Engineer: This site on a glyoxalase family protein from Bifidobacterium mixes greasy side chains, charged ones and backbone groups across helices, strands and loops. A binder has to cover the nonpolar parts without stranding polar groups away from water. Ours is a 68-residue minibinder.

The target sequence is: MIDHITLHVSDVGRSLEFYTRLLAPLGYITKVRHGETVGFGANDGTPRSDFYLSPRPASVEPSPQAAAPEQPSPVTHIAFRADGESSVRRFHQAGIAAGGKDNGEAGPRDYHPGYYAAFIVDPDGNNIEAVVDWSHHATLPAASPRDS

The starting binder is: GRTYIYYVFSKARDKNGKMVSFMYAEFESSDPNVSDAEIAARAVREAQRNFPEVATAELIEVEREEAQ

Folding the sequences together gives this model.
């Protein structure tokens, strides 16, 4: 089990506004602030957070490559579990409304049985997913129909 | 009696006006016309659960829908 992830962003204020909208359909709220780092987690009455936004280092010493085109910042992919298809759809709608880039509308995917997901690109180019699959809300259909 | 769900996006500030965080909250009410002042007061109380220094909430977006 991952305990937490810290995403380093180019503008914490911008990303904080974005992720507050994006993750609300998944039950996330802002929970803690440690200087410029903000933590998100479930609204469970505790300070526990599992997703953090932190600034990238503001200064980098000039490098020999400063005259060349800068390399793109590395991007990442993060998937959050949703509690149902409705939450996945609301995540996608919220991401678009927050100014994110559509990277896959809410719908089934051919990854796992029952996989239902949506994808939004955040302000820094990270691919953010909300997902529910058979393992979260699974019904065991093969056993039920034959018993009755 | 109808029930409404209010969806509230707001910016929380301390007593000096410094931004503390953005907040998203939902609440139910039988009143379809809850005032902005009451909505902002609810947002402040919700924010104070994790950020006691919050003094005000600026409402950025408010949506209301009838609950099923």
């Amino acid at each position: 089990m991952i305990d937490h992830i810290t995403l380093h962003v180019s503008d914490v204020g911008r990303s904080l506004e974005f992720y507050t909208r994006l993750l609300a359909p998944l039950g996330y709220i802002t929970k803690v602030r440690h200087g410029e780092t903000v933590g998100f987690g479930a609204n469970d009455g505790t300070p526990r957070s599992d997703f953090y936004l932190s600034p990238r280092p503001a200064s980098v010493e000039p490098s020999p490559q400063a005259a060349a085109p800068e390399q793109p910042s590395p991007v990442t992919h993060i998937a959050f579990r949703a509690d149902g298809e409705s939450s996945v759809r609301r995540f996608h709608q919220a991401g678009i409304a927050a100014g994110g880039k559509d990277n896959g509308e809410a719908g089934p995917r051919d990854y796992h049985p029952g996989y239902y997901a949506a994808f939004i690109v955040d302000p820094d180019g990270n691919n953010i997913e909300a997902v529910v699959d058979w393992s979260h809300h699974a019904t065991l259909p093969a056993a039920s129909p034959r018993d009755s | 009696g109808r029930t409404y769900i209010y969806y509230v996006f707001s910016k929380a500030r301390d007593k000096n006006g410094k931004m503390v965080s953005f907040m998203y909250a939902e609440f139910e009410s039988s009143d379809p016309n809850v005032s902005d002042a009451e909505i902002a007061a609810r947002a402040v109380r919700e924010a104070q659960r994790n950020f006691p220094e919050v003094a005000t909430a600026e409402l950025i977006e408010v949506e209301r829908e009838e609950a099923q």

Analyst: Every structure and binding outcome here is computed, not measured. Each round is compared with the reference, the best design up to that point, and all mutations are in the binder.

Engineer: Would F51Y loosen the binder's grip?

Analyst: Yes, the predicted grip loosens greatly. Phe51, in a binder loop, rests against the target's Thr30, Lys31 and Val32. With tyrosine, no reliable binding arrangement emerges. The added hydroxyl may be awkward to accommodate there, but no contacts confirm that.

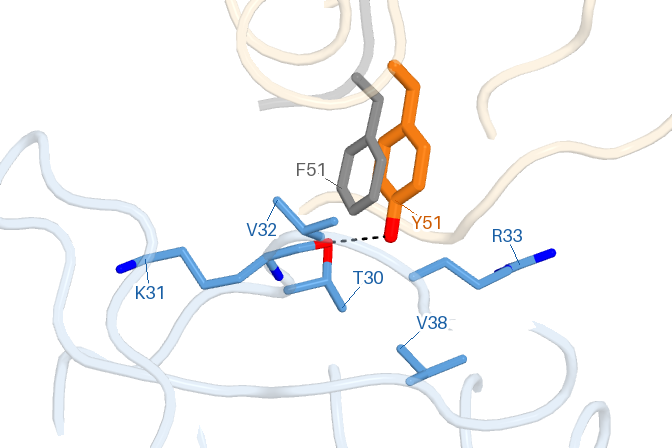
F51Y beside target Thr30, Lys31, Val32, Arg33 and Val38, with the old side chain gray, the new one orange and target residues blue. Here and below, any dashes link polar atoms that lie close in one sampled model; the text counts only contacts that most of the models share.

Engineer: Do F9W, F22S and E46I together weaken or strengthen it?

Analyst: They weaken predicted binding, and the placement becomes uncertain. The binder's Phe9, on strand 1, and Phe22, on strand 2, cover a target helix, sharing Glu17 and Thr20. Glu46, on the binder's helix, only grazes target Asn43. Losing the Phe22 ring is a plausible cost, though it is not isolated.

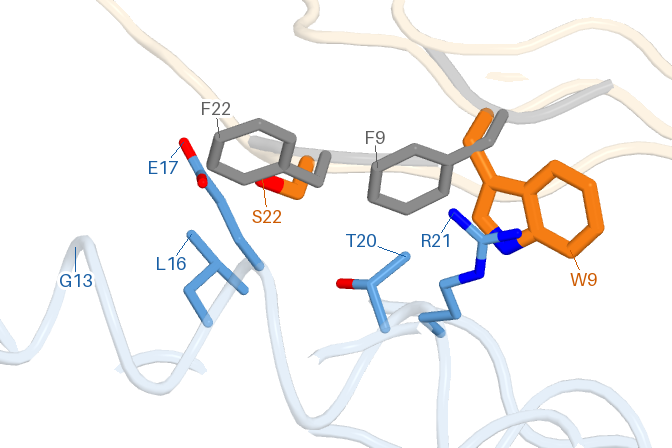
F22S and F9W near target Leu16, Glu17, Thr20 and Arg21.

Engineer: Does combining F9W, S21W and F22S raise binding?

Analyst: No, predicted binding falls steeply, again without a dependable pose. Besides changing both rings, this replaces the binder's Ser21, which hydrogen bonds to target Thr30 from strand 2. Tryptophan may be too bulky there.

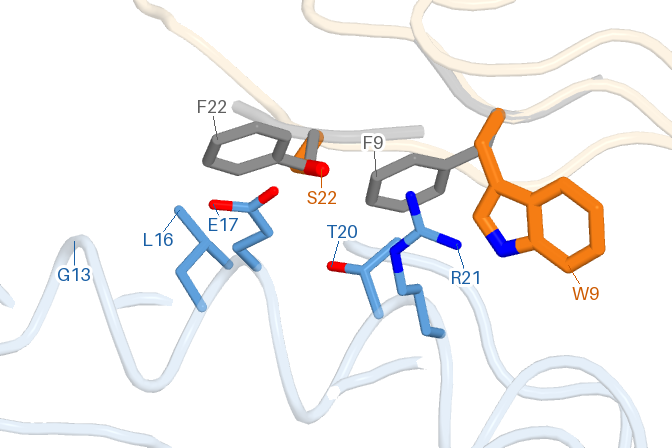
F22S and F9W overlaid on the reference pose, near target Leu16, Glu17, Thr20 and Arg21.

Engineer: Does N50Y outperform the reference?

Analyst: Yes, it is predicted to, and it becomes the reference. Asn50, on the binder's helix, touches only target Lys31. Tyrosine also reaches target Ile29 and Gly45, and hydrogen bonds to Asn43 and the Gly45 backbone. Its ring apparently covers nonpolar surface while its hydroxyl finds polar partners. The binder's Phe51 also picks up target Arg33.

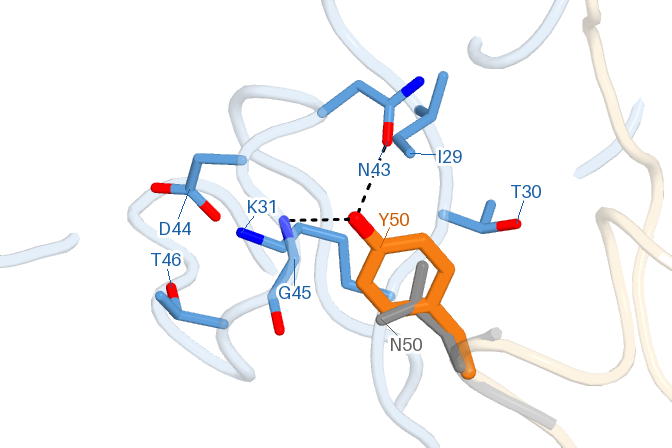
N50Y among target Ile29, Lys31, Asn43, Asp44 and Gly45.

Engineer: Suppose I claim S21D makes a better binder. Do you agree?

Analyst: I disagree; it is predicted to bind far worse. The binder's Ser21 had a hydrogen bond to target Thr30, and with aspartate the complex cannot be placed with confidence. A carboxylate costs more to strip of water than a hydroxyl does, which may be the problem.

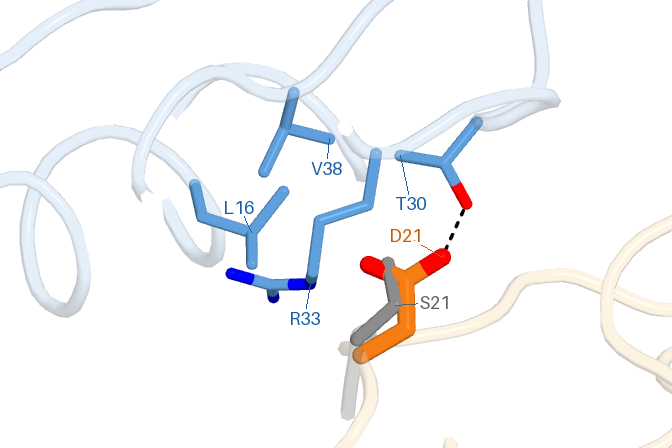
S21D beside target Leu16, Thr30, Arg33 and Val38.

Engineer: What is the net effect of F9Y, Y24W, F51N and E61Q?

Analyst: A large predicted loss, with no trustworthy pose. Asparagine removes the binder's Phe51 ring, and glutamine removes the strand 4 charge that pairs with target Arg21. The other mutations enlarge rings that lie against target Arg21 and Ala24. The blame cannot be divided.

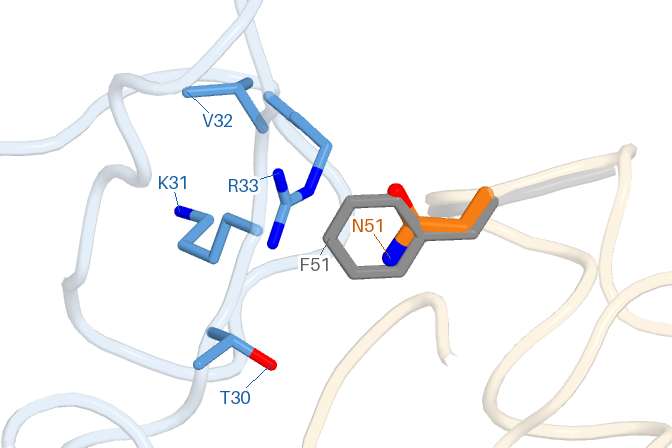
F51N overlaid on the reference pose, beside target Thr30, Lys31, Val32 and Arg33.

Engineer: Would M19F, Y24A and E46Q cost the binder some grip?

Analyst: No, the predicted grip tightens, and this becomes the reference. Phe19, in a binder loop, keeps methionine's contact with target Leu16. The binder's Ala24, on strand 2, still meets the target's own Ala24, so a ring seems unnecessary there. Gln46 brushes target Ile29 and Asn43. Binder Tyr7 gains target Arg90, while Phe51 loses Arg33. No single mutation can take the credit.

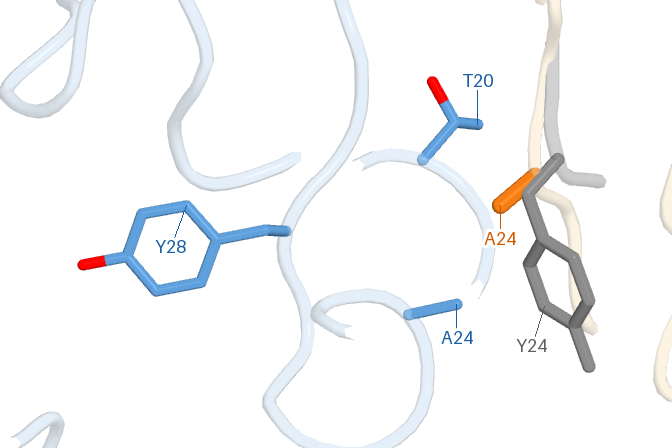
Y24A near target Thr20, Ala24 and Tyr28.

Engineer: Is the grip weaker or stronger with V20Q, A24L and Y50K?

Analyst: Much weaker, by prediction, with no settled pose. The binder's Tyr50 now hydrogen bonds to target Asn43 and the backbone of Asp44 and Gly45, and flexible lysine is unlikely to reproduce that fit. But binder Val20, whose backbone bonds to target Arg33, changes too, as does the small binder Ala24.

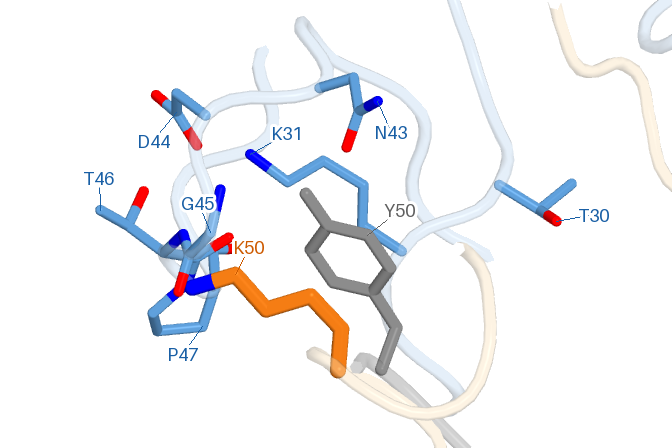
Y50K overlaid on the reference pose, near target Lys31, Asn43, Asp44 and Gly45.

Engineer: Does binding rise with F9E, R49Y and Y50T?

Analyst: It doesn't; it is predicted to drop sharply, leaving the pose unresolved. Glutamate at binder position 9 may repel target Glu17. On the binder's helix, Arg49 had a hydrogen bond to target Asn43, and threonine is probably too short to replace Tyr50.

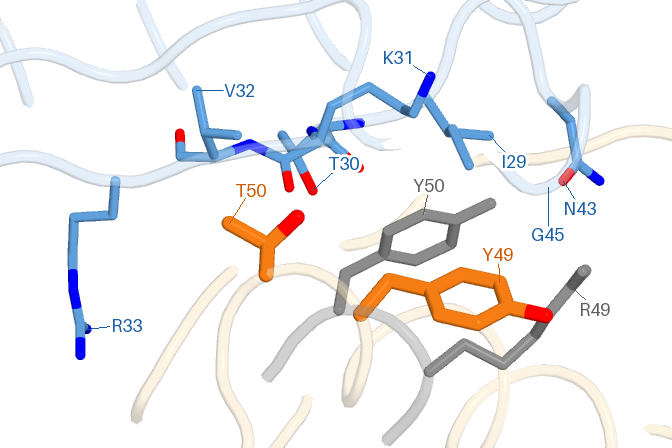
Y50T and R49Y near target Ile29, Lys31, Asn43 and Gly45.

Engineer: Does the variant with S21T and E26N beat the reference?

Analyst: Yes, it does in the predictions, and both carry forward. Binder Thr21 keeps the hydrogen bond to target Thr30, and its branched shape generally suits strands. Asn26, in a binder loop, just reaches target Ala24, where glutamate had no steady partner. The binder's Met23, Gln46 and Glu63 also gain target Ile29, Asn43 and Arg90, respectively, so the benefit may be indirect.

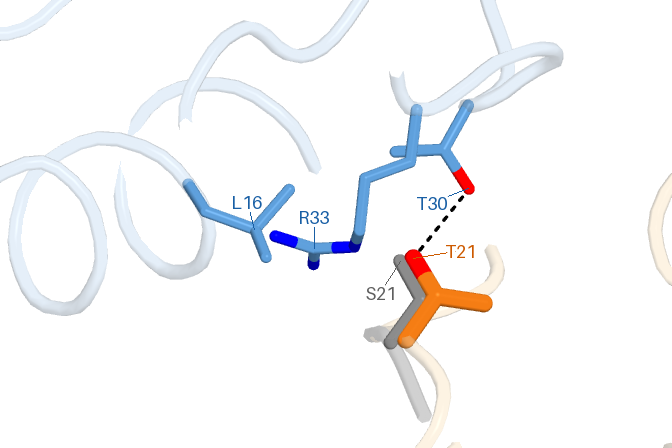
S21T beside target Leu16, Thr30 and Arg33.

Engineer: Say I claim F19N, R49K, E61K and E65F improve the binder. Agree or disagree?

Analyst: Disagree; predicted binding is far worse. All these binder positions lose their target partners: Phe19 its contact with Leu16, Arg49 its hydrogen bond to Asn43, and Glu61 and Glu65, on strand 4, their salt bridges with Arg21 and Arg90. Lys61 may also repel target Arg21. Small gains around target Arg21 and Ala24 evidently don't compensate.

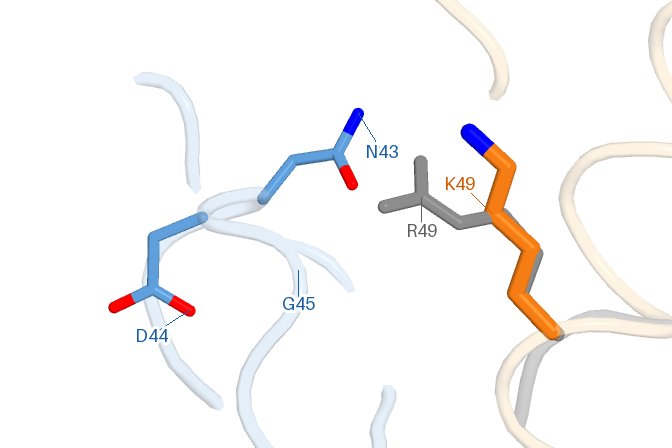
R49K near target Asn43, Asp44 and Gly45.

Engineer: What does Y7F do to binding overall?

Analyst: It has essentially no predicted effect, so the reference keeps Tyr7. Either ring, on the binder's strand 1, lies against target Arg90. Aromatic faces suit arginine's flat, charged end, and the hydroxyl seems dispensable in this design.

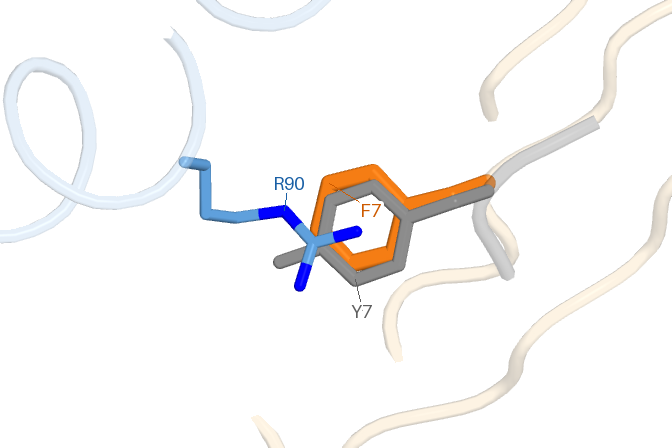
Y7F beside target Arg90.

Engineer: Would the binder lose grip with F9H, F51M, E63D and E65M?

Analyst: Yes, the predicted loss is large, and the binder shifts. Its His9 keeps only target Arg21, and Met51 trades target Lys31 for Arg33. Shorter Asp63 and neutral Met65 give up the salt bridges to target Arg90. Binder Ala24 now bonds to target Thr30 in place of Thr21 and Phe22, suggesting that the strand has slipped.

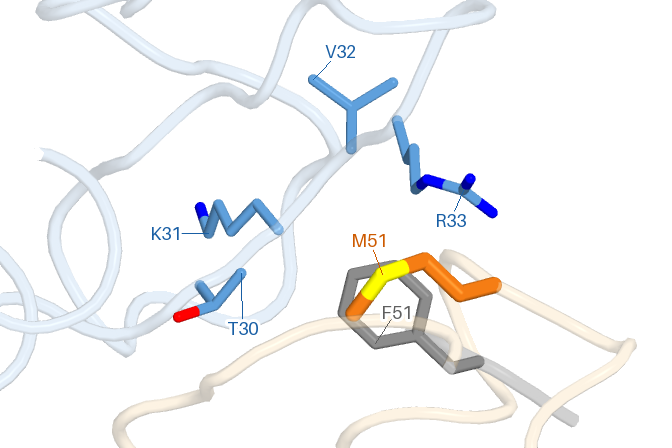
F51M beside target Thr30, Lys31, Val32 and Arg33.

Engineer: Do F9E, F19V, F22V and Y50I strengthen the grip or weaken it?

Analyst: They weaken it severely in the prediction, and no credible pose remains. The binder loses its rings over the target's Leu16 to Arg21 stretch, and isoleucine cannot supply Tyr50's hydrogen bonds to the target's Asn43 loop. Any of these could contribute.

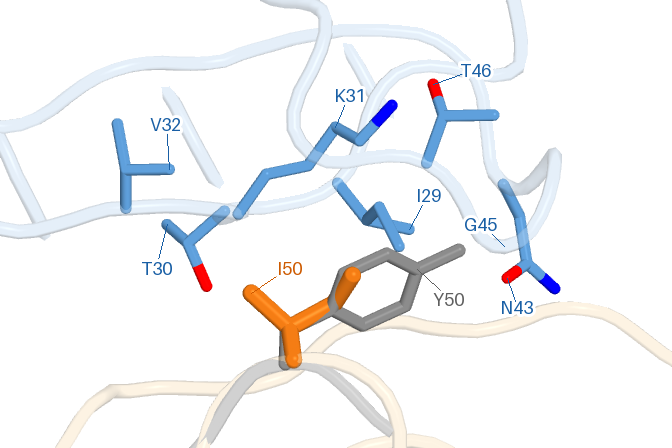
Y50I overlaid on the reference pose, near target Ile29, Lys31, Asn43 and Gly45.

Engineer: Do F19W and F22Y increase binding?

Analyst: No, they lower predicted binding. Binder Trp19 keeps target Leu16 and adds Arg33, while Tyr22 keeps the old contacts and adds a hydrogen bond to target Glu17. The contacts don't explain the loss, so extra interactions alone are no guarantee of a gain.

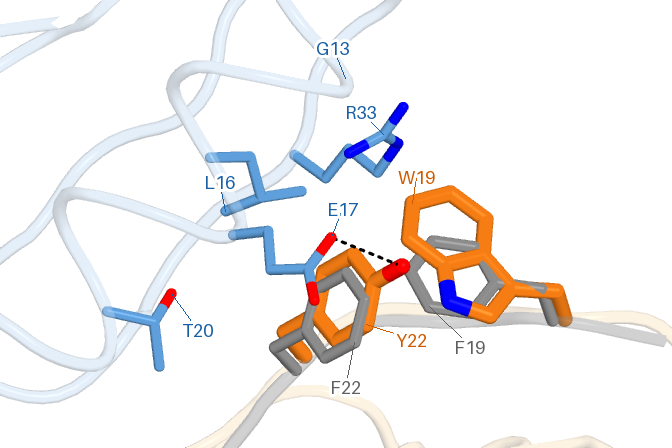
F22Y and F19W near target Leu16, Glu17, Thr20 and Arg33.

Engineer: Does the Y7E and M23Q variant do better than the reference?

Analyst: No, it is predicted to underperform. Binder Glu7 forms a salt bridge with target Arg90, but Glu63 and Glu65 lose theirs, perhaps through competition. On strand 2, Gln23 exchanges methionine's nonpolar contact with target Ile29 for hydrogen bonds to Thr30, which may only replace bonds to water.

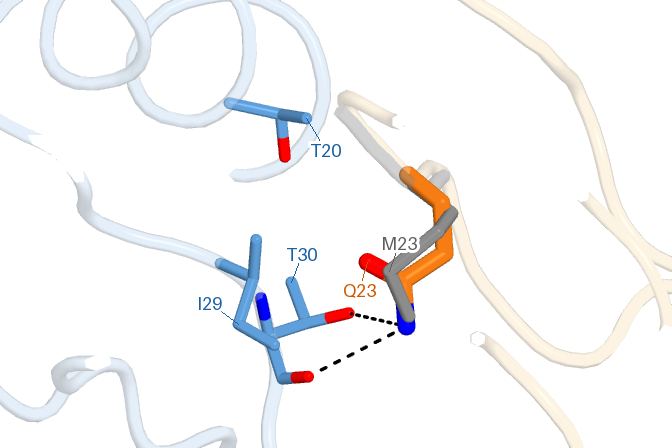
M23Q near target Thr20, Ile29 and Thr30.

Engineer: Would you agree that F22A, R49D and F51Y make a better binder?

Analyst: No, predicted binding is worse. Binder Ala22 keeps its backbone bond to target Thr30 but no longer reaches Glu17, and Asp49 loses target Asn43. Tyr51 keeps target Lys31 and bonds to the Val32 backbone, giving up nonpolar contact with Thr30 and Val32. Tyrosine can therefore find a pose here, so its earlier effect may depend on context.

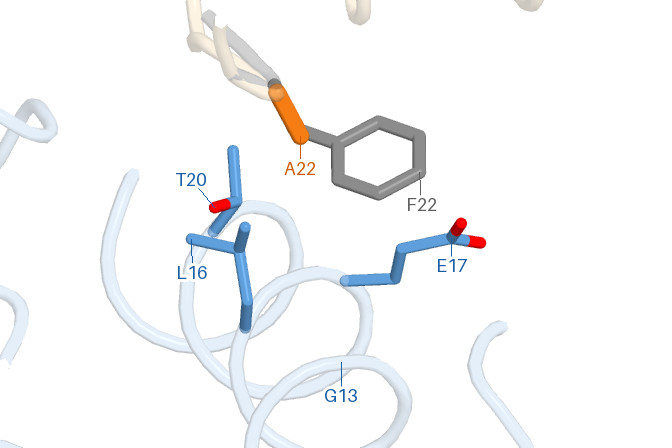
F22A near target Leu16, Glu17 and Thr20.

Engineer: What is the net result of N26P and E61A?

Analyst: A predicted loss. Binder Pro26 drops the light touch on target Ala24, and Ala61 only skims target Arg21, where glutamate had a salt bridge. The contacts that Met23, Gln46 and Glu63 gained alongside Asn26 vanish too. Proline may distort the loop, or alanine may be too small.

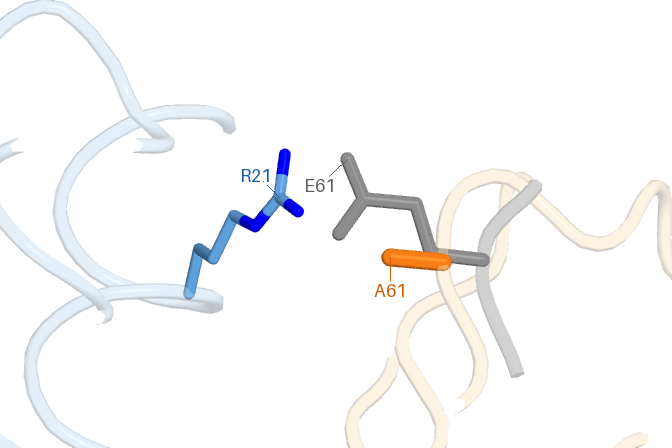
E61A beside target Arg21.

Engineer: Would F9V, A12L, E53D and E61V loosen the grip?

Analyst: No, it is predicted to tighten, and this becomes the reference. Binder Val9 gives up target Glu17 and Thr20, but it and Val61 both lie against Arg21, plausibly along the nonpolar stem. Binder Leu12, on strand 1, and Asp53, in a loop, have no steady target contact, like their predecessors. Asn26 gains a hydrogen bond to the target Ala24 backbone, while Thr21 and Arg49 lose theirs to the target. The gain belongs to the set.

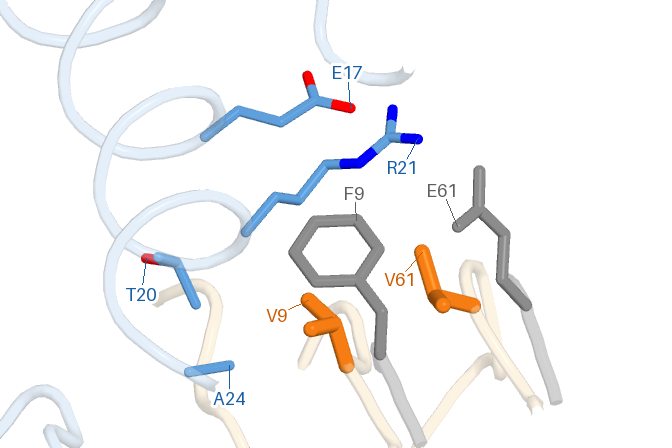
F9V and E61V near target Glu17, Thr20, Arg21 and Ala24.

Engineer: Which design is best overall?

Analyst: That one, with a confidently modelled interface and far better predicted binding than the start. It carries F9V, A12L, M19F, S21T, Y24A, E26N, E46Q, N50Y, E53D and E61V.

Its sequence is: GRTYIYYVVSKLRDKNGKFVTFMAANFESSDPNVSDAEIAARAVRQAQRYFPDVATAELIVVEREEAQ

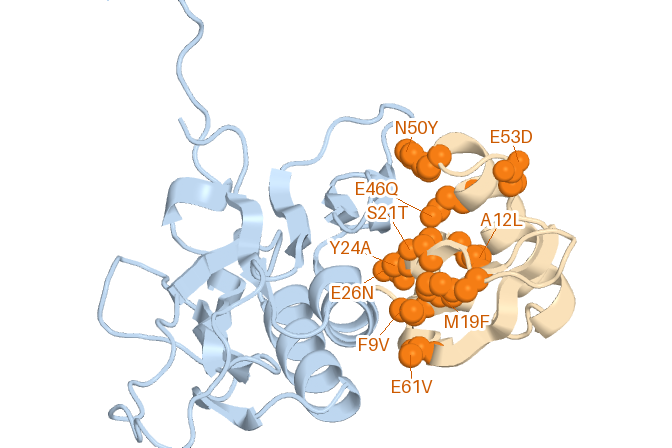
The final complex, with the target pale blue, the binder pale orange and side chains that differ from the start as orange spheres.

Engineer: What does this target want from a binder?

Analyst: The predictions favor a strand whose backbone, at binder Val20 and Phe22, bonds to target Arg33 and Thr30. Around it they favor nonpolar side chains: Phe19 and Phe22 on target Leu16, Met23 on Ile29, and Phe51 on Lys31 and Val32. Binder Tyr50 is the best-supported gain, with a ring for the target strand and a hydroxyl for the Asn43 loop. Target Arg90 takes an aromatic ring at binder position 7 and a glutamate at 65, while Arg21 accepts valines at 9 and 61 without a salt bridge.

They favor a small neutral residue at binder position 21 and argue against aspartate there, or tyrosine at 51. With less certainty, since the mutations came in groups, they also discourage replacing Tyr50 or Phe22, putting glutamate at 9 or lysine at 61, and trading nonpolar contact for extra hydrogen bonds.